Biochemist: The chemical problem here is a helical surface that mixes greasy side chains with charged ones, many of them glutamates. A binder has to cover the first kind without stranding the second. The target is a RelE/ParE family toxin of a type II toxin-antitoxin system, from an unclassified Butyrivibrio, and may be just one domain of it.

Target: MDNYQIVMTPRARFELEEAFVAILELSASLDIAENYIDSIKNAVDQLSAFPKRGRIRERGEFAGKGYREIYIKEYTVIYRINEQALQIQIVAIKPSSIK

Starting design, an 89-residue minibinder: EKTLKEEGNKLIFYLKEKNNKLRAEFDLKTGKITYEYVAKEKLGRRPTAETKDFAVVLFASENGKPKLVIFDKKKKKLYRKYLPPIEVQ

This is the structural model for those sequences.
Amino acid sequence: MDNYQIVMTPRARFELEEAFVAILELSASLDIAENYIDSIKNAVDQLSAFPKRGRIRERGEFAGKGYREIYIKEYTVIYRINEQALQIQIVAIKPSSIK
Amino acid sequence: EKTLKEEGNKLIFYLKEKNNKLRAEFDLKTGKITYEYVAKEKLGRRPTAETKDFAVVLFASENGKPKLVIFDKKKKKLYRKYLPPIEVQ
């Protein structure tokens, strides 16, 4: 029973930080921003056991290349599965309104 | 004890980043940030500090430079500064 290792690209890490800042700016609350980001992190962590949970991404950046996406709150997490390495590579975390 | 205080036109705060303590001054009139790394006093383990009027966050980045973010809640204004990578002996 192997779980996949979650690996975040530098871009995905930066985008998660910017999501935190955006929620902080909207809410004026570190607590709200932290809880919001924790929800995204938890959804990403669940991919370790459920790598195919996200649907195939069909539009926008990374479309048509076998990348998958999950939606959580107002953000889309884009990832791919490396079956040989048992890894899930998180490549972007974008507002869902952005392709 | 306090990790963020306001003195005159300056916001002074301390954050811990890895094995270093950061002391920063944010000038409320100009928006300039100055900083130095110090090894002093017990700080919280969080990369944050907060008052009713200000929130401060320090992001560590694997791509190189830490990012310091200050949010003025009353003016609804964000300030950002990338800091150089920190090396500790």

How do they meet?

Structural biologist: All the structures and binding outcomes here are computed, not measured. The binder lays β-strands across the target's helices. Its V57, F59, V69, F71 and L78 cover a patch formed by the target's F20, V21, L24 and E25, while its E62, K67 and R80 form salt bridges nearby. Each variant is compared with the baseline, the best design so far.

Biochemist: What do R46→K and E50→H do to the binder?

Structural biologist: Their predicted effect is negative. Loop residue R46 grazes the target's E34, and strand residue E50 rests against the target's L30. The variant cannot be placed reliably, so its contacts are unknown and neither mutation can be singled out.

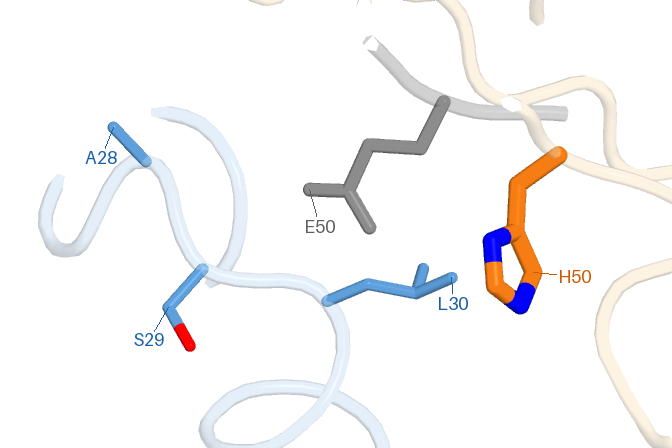
E50→H near the target's A28, S29 and L30, with the old side chain gray, the new one orange and target residues blue. Here and below, any dashes link polar atoms that lie close in one sampled model; the discussion ignores those that don't recur across predictions.

Biochemist: And K73→I with L78→V?

Structural biologist: Negative too, in the prediction. K73, in a loop, touches the target's A28, and L78, on a strand, reaches its V21 and E25. Both replacements are shorter and β-branched, so they may fall short, though the new pose is too uncertain to tell.

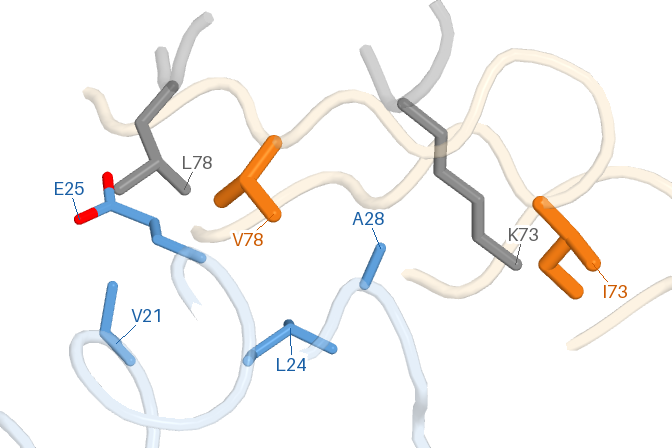
L78→V and K73→I with the target's V21, L24, E25 and A28.

Biochemist: How about E62→M and V69→Q?

Structural biologist: The pair has a negative predicted effect. Methionine cannot keep the salt bridge from loop residue E62 to the target's R13, and glutamine puts a polar amide where V69 meets the target's V21. Either could cost something, and no dependable pose emerges.

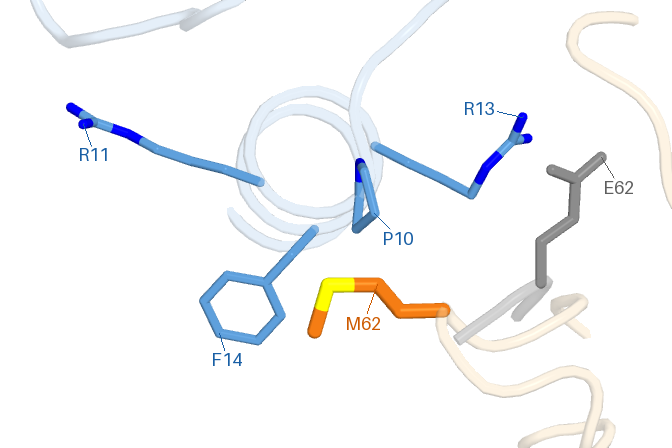
E62→M with the target's P10, R11, R13 and F14.

Biochemist: What about V57→N alone?

Structural biologist: The predicted effect is negative. V57 sits on a strand against the target's F20. Asparagine is similar in size but polar and less suited to strands, so I infer that this spot prefers a nonpolar side chain. The variant's placement is unresolved.

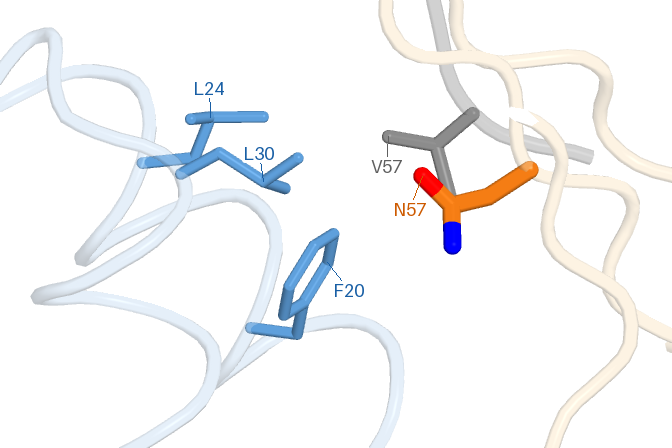
V57→N with the target's F20, L24 and L30.

Biochemist: Take E50→D with A55→M.

Structural biologist: The predicted effect is neutral, and the baseline stays. E50 touches the target's L30, and A55, on the next strand, touches its L24 and L30. One side chain shortens and the other grows, but with the pose in doubt I cannot say whether they offset each other.

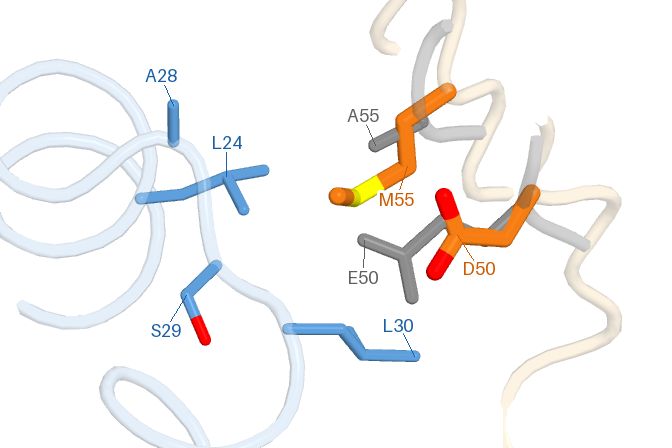
A55→M and E50→D with the target's L24, A28, S29 and L30.

Biochemist: What happens with F59→G?

Structural biologist: It comes out negative in the model. The F59 ring lies across the target's E17, F20 and V21. Glycine removes that surface and loosens the strand, which plausibly explains why no clear binding geometry remains.

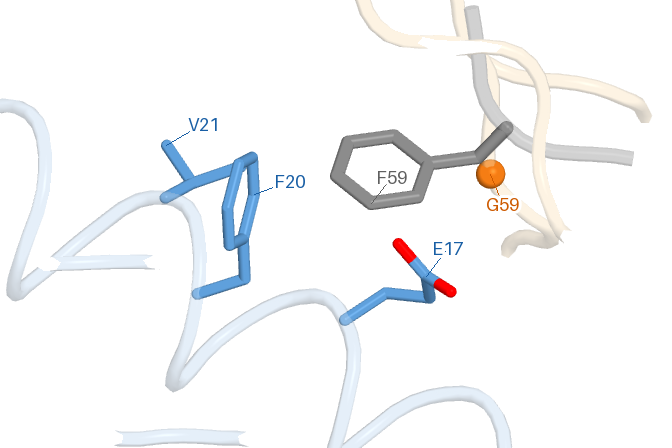
F59→G with the target's E17, F20 and V21.

Biochemist: And K67→S?

Structural biologist: The predicted effect is negligible, so it is not kept. From its strand, K67 forms salt bridges with the target's E17 and E18, whereas serine only brushes E17. Those bridges apparently add little, perhaps because water competes well for exposed charges.

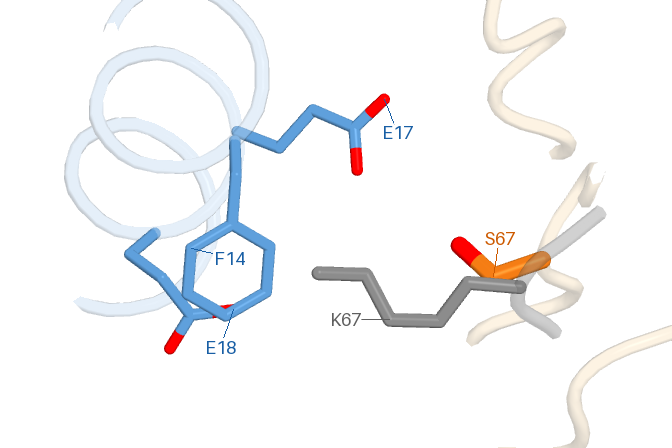
K67→S with the target's F14, E17 and E18.

Biochemist: What of F54→Y with A60→L?

Structural biologist: The predicted effect is positive, and this becomes the baseline. Strand position 54 has no lasting target contact before or after, and leucine loses A60's faint touch on the target's E17. The contacts don't explain the gain. Better packing within the binder is one possibility.

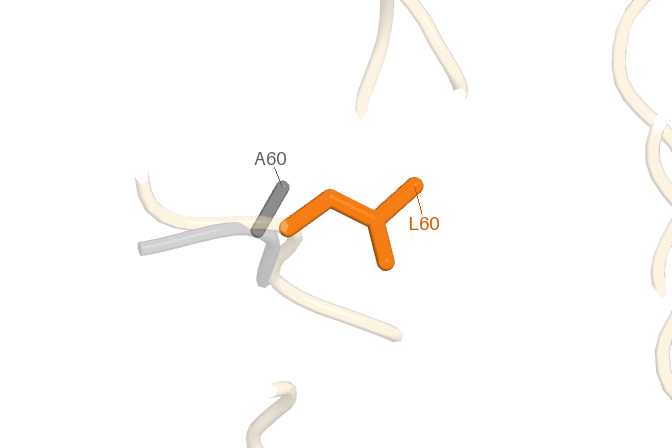
A60→L, with no target residue close enough to draw.

Biochemist: Then E50→L and E62→F?

Structural biologist: Strongly negative, by prediction. In this baseline, E50 hydrogen-bonds to the backbone of the target's L30, and E62 pairs with its R13. Neither hydrophobic side chain can supply such polar links, and the variant has no trustworthy pose. I cannot divide the loss between them.

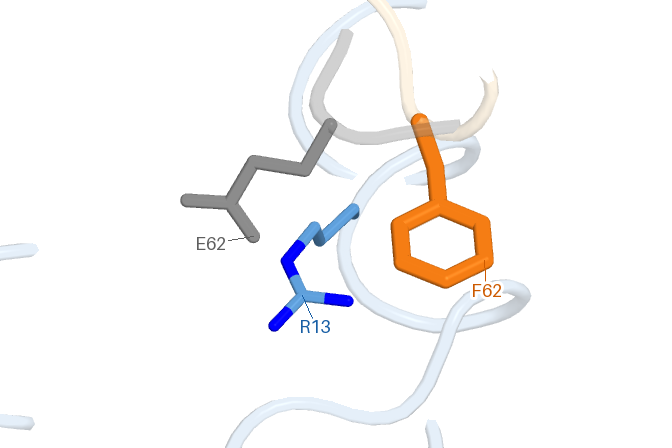
E62→F near the target's R13, with the variant overlaid on the baseline's pose.

Biochemist: How does L78→Y fare?

Structural biologist: Its predicted effect is negative. Tyrosine meets the target's V21 and E25 just as leucine does, so the contacts give no clear reason. A rigid ring may fit there less well than an aliphatic chain.

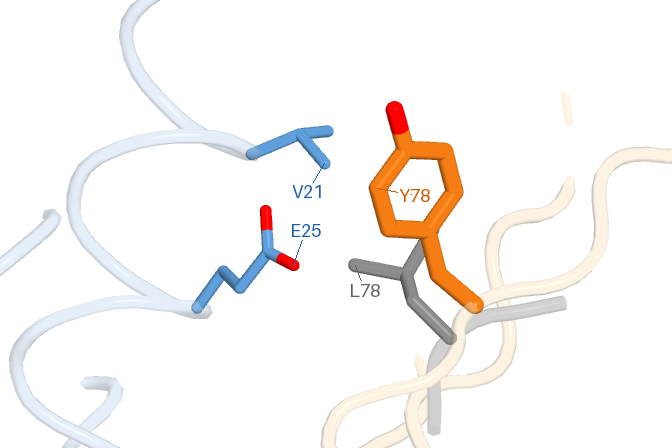
L78→Y with the target's V21 and E25.

Biochemist: What about the binder's K18→E?

Structural biologist: The model gives a positive effect, and the mutation joins the baseline. Neither residue at this loop position holds a contact with the target. The charge reversal might ease repulsion within a lysine-rich binder, but that is conjecture.

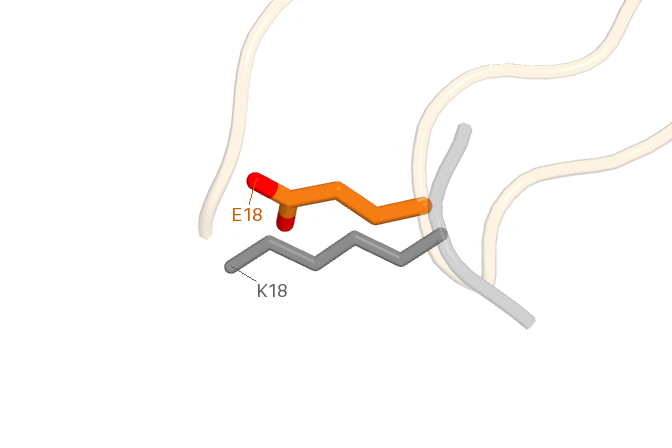
The binder's K18→E, with no target residue within drawing range.

Biochemist: And K67→I together with L78→K?

Structural biologist: Positive in the prediction, so both are carried forward. I67 gives up the salt bridges to the target's E17 and E18 and leans on its F14. K78 keeps leucine's contacts with the target's V21 and E25 and adds a salt bridge to E25. Lysine seems suited to this, with a greasy stem and a charged tip.

Elsewhere, the binder's R46 now pairs with the target's E17, its F59 trades the target's F20 for F14, and its R45 comes near the target's like-charged K41. Neither mutation can take the credit alone.

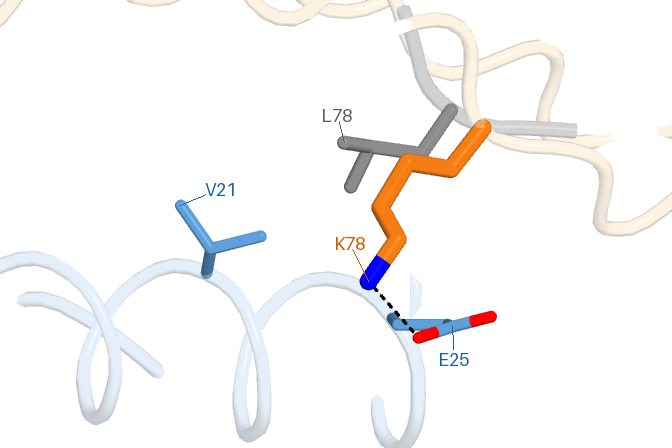
L78→K with the target's V21 and E25.

Biochemist: What do Y14→T and V38→Q do?

Structural biologist: They have a negative predicted effect. These binder strand positions make no sustained target contact in either form, yet E50's hydrogen bond to the target's L30 backbone disappears. The mutations may disturb the sheet that supports the interface.

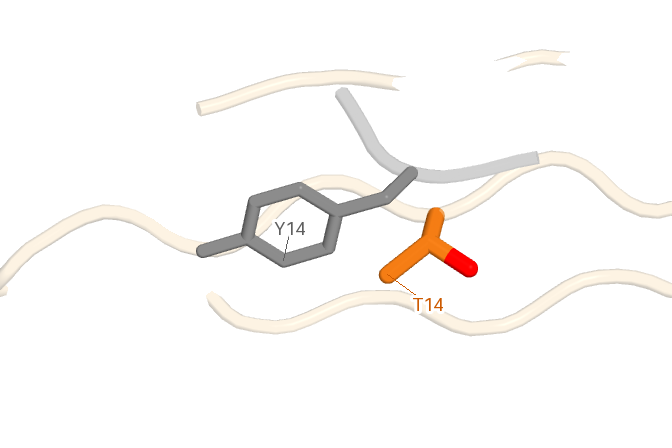
The binder's Y14→T, with no target residue near enough to show.

Biochemist: How about K77→E?

Structural biologist: Here the computed effect is negative. Position 77 adjoins K78 on the strand but engages the target with neither residue. E50's hydrogen bond is lost, though so is R45's closeness to the target's K41. An added acid near an acidic surface might be unwelcome, but the contacts don't establish that.

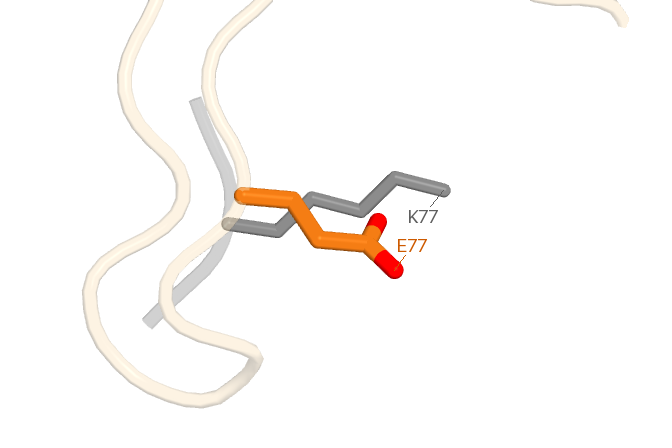
K77→E, with no target residue close enough to draw.

Biochemist: And L4→A with Y82→Q?

Structural biologist: The prediction is negative. Both strand positions stay clear of the target, and the same E50 bond and R45 proximity vanish. Removing hydrophobic bulk could weaken the binder's own fold.

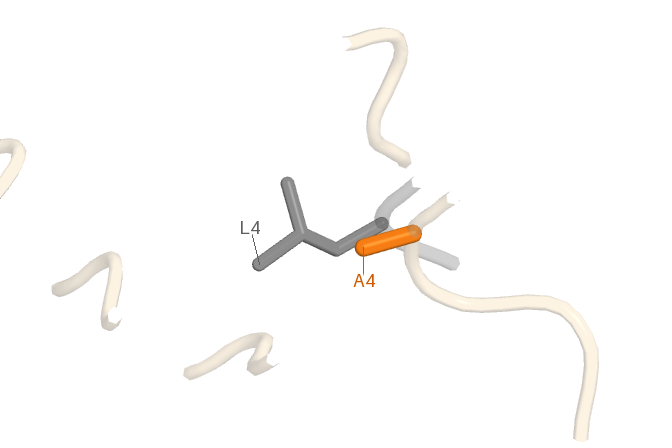
L4→A, with no target residue within drawing range.

Biochemist: What follows from G44→P and Y79→V?

Structural biologist: A large negative effect is predicted. Neither position holds a target contact, before or after. The binder's K76 gains a hydrogen bond to the target's L26 backbone, while the E50 bond and R45 proximity go. Proline may distort the loop carrying R45 and R46, or valine may leave a gap where the tyrosine sits in the baseline.

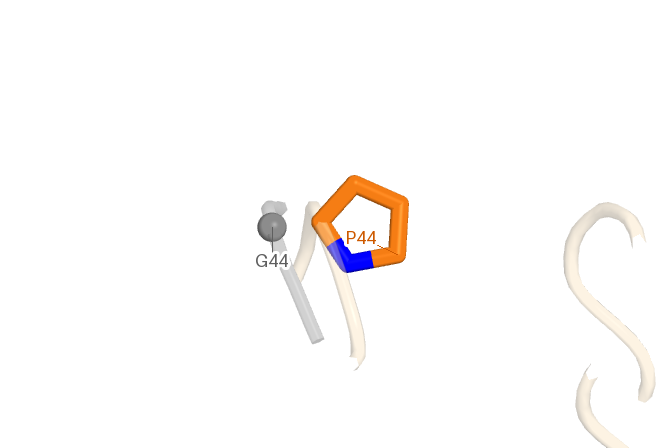
G44→P, with no target residue near enough to show.

Biochemist: What about R45→Y with F59→H?

Structural biologist: The predicted effect is strongly negative. R45 forms a salt bridge with the target's E34, despite lying near its K41, and F59 covers its F14, E17 and V21. Tyrosine drops the charge, and histidine offers a smaller, more polar ring. The latter would fit the glycine result at 59, but the mutations come together and the pose is unreliable.

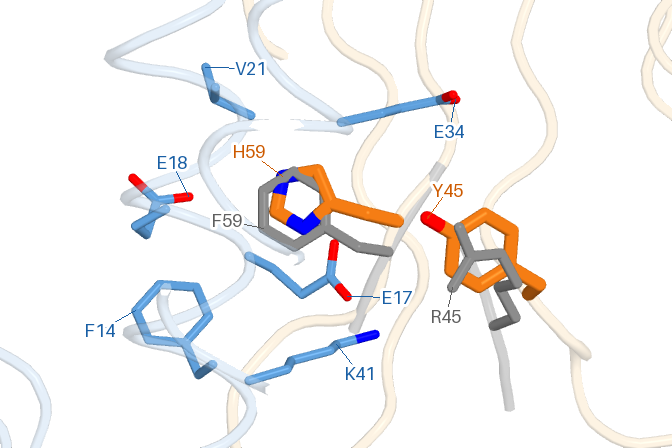
F59→H and R45→Y with the target's F14, E17, E18, V21, E34 and K41.

Biochemist: And K75→T?

Structural biologist: The predicted effect is essentially nil, and the baseline stands. This loop position stays off the target in both forms. E50's hydrogen bond and K78's packing against the target's E25 drop out, so losing that hydrogen bond probably cannot by itself explain the earlier setbacks.

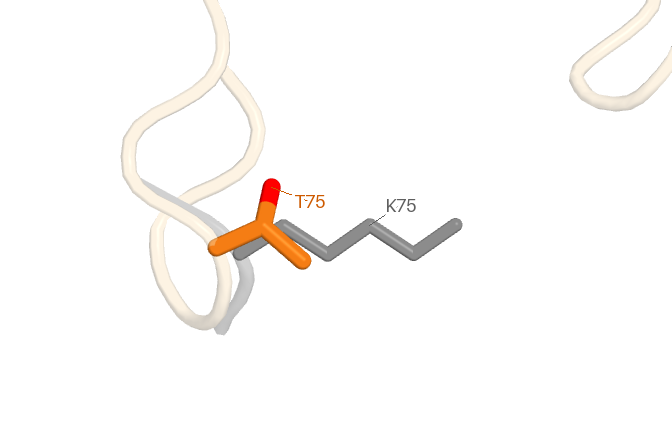
K75→T, with no target residue close enough to draw.

Biochemist: Which design is best overall?

Structural biologist: The one carrying K18→E, F54→Y, A60→L, K67→I and L78→K. It is predicted to bind far better than the start, and its interface is modelled with confidence.

Final design: EKTLKEEGNKLIFYLKEENNKLRAEFDLKTGKITYEYVAKEKLGRRPTAETKDYAVVLFLSENGKPILVIFDKKKKKKYRKYLPPIEVQ

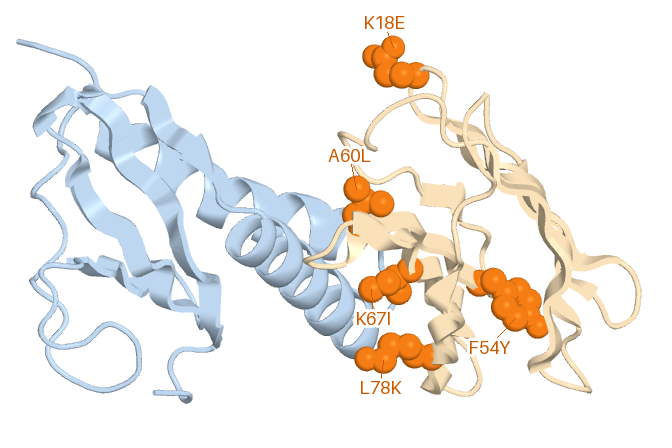
The whole final complex, with the target pale blue, the binder pale orange and side chains that differ from the start as orange spheres.

Biochemist: So what does this target want from a binder?

Structural biologist: The predictions favor a nonpolar center. The binder's V57 meets the target's F20, and its F59 spans the target's F14, E17 and V21; these two have the clearest support from single mutations. Its I67 and V69 add cover on the target's F14 and V21, while its T48, A55 and F71 extend toward the target's L24, A28 and L30.

Around that center, they favor long, positive side chains facing glutamates: the binder's R45 and R46 toward the target's E34 and E17, K78 toward E25, and R80 toward E18. That evidence is less direct, and position 67 appears not to need a charge. The binder's E50 and E62 remain, although E62 ends up against the target's P10, R11 and F14 without its salt bridge.

The predictions argue against a polar residue at binder position 57, stripping the ring from 59, tyrosine at 78, an acid at 77, and making 50 and 62 hydrophobic together. They also favor caution in trimming large side chains or stiffening loops outside the interface, since residues that never touch the target can still move the predicted outcome either way.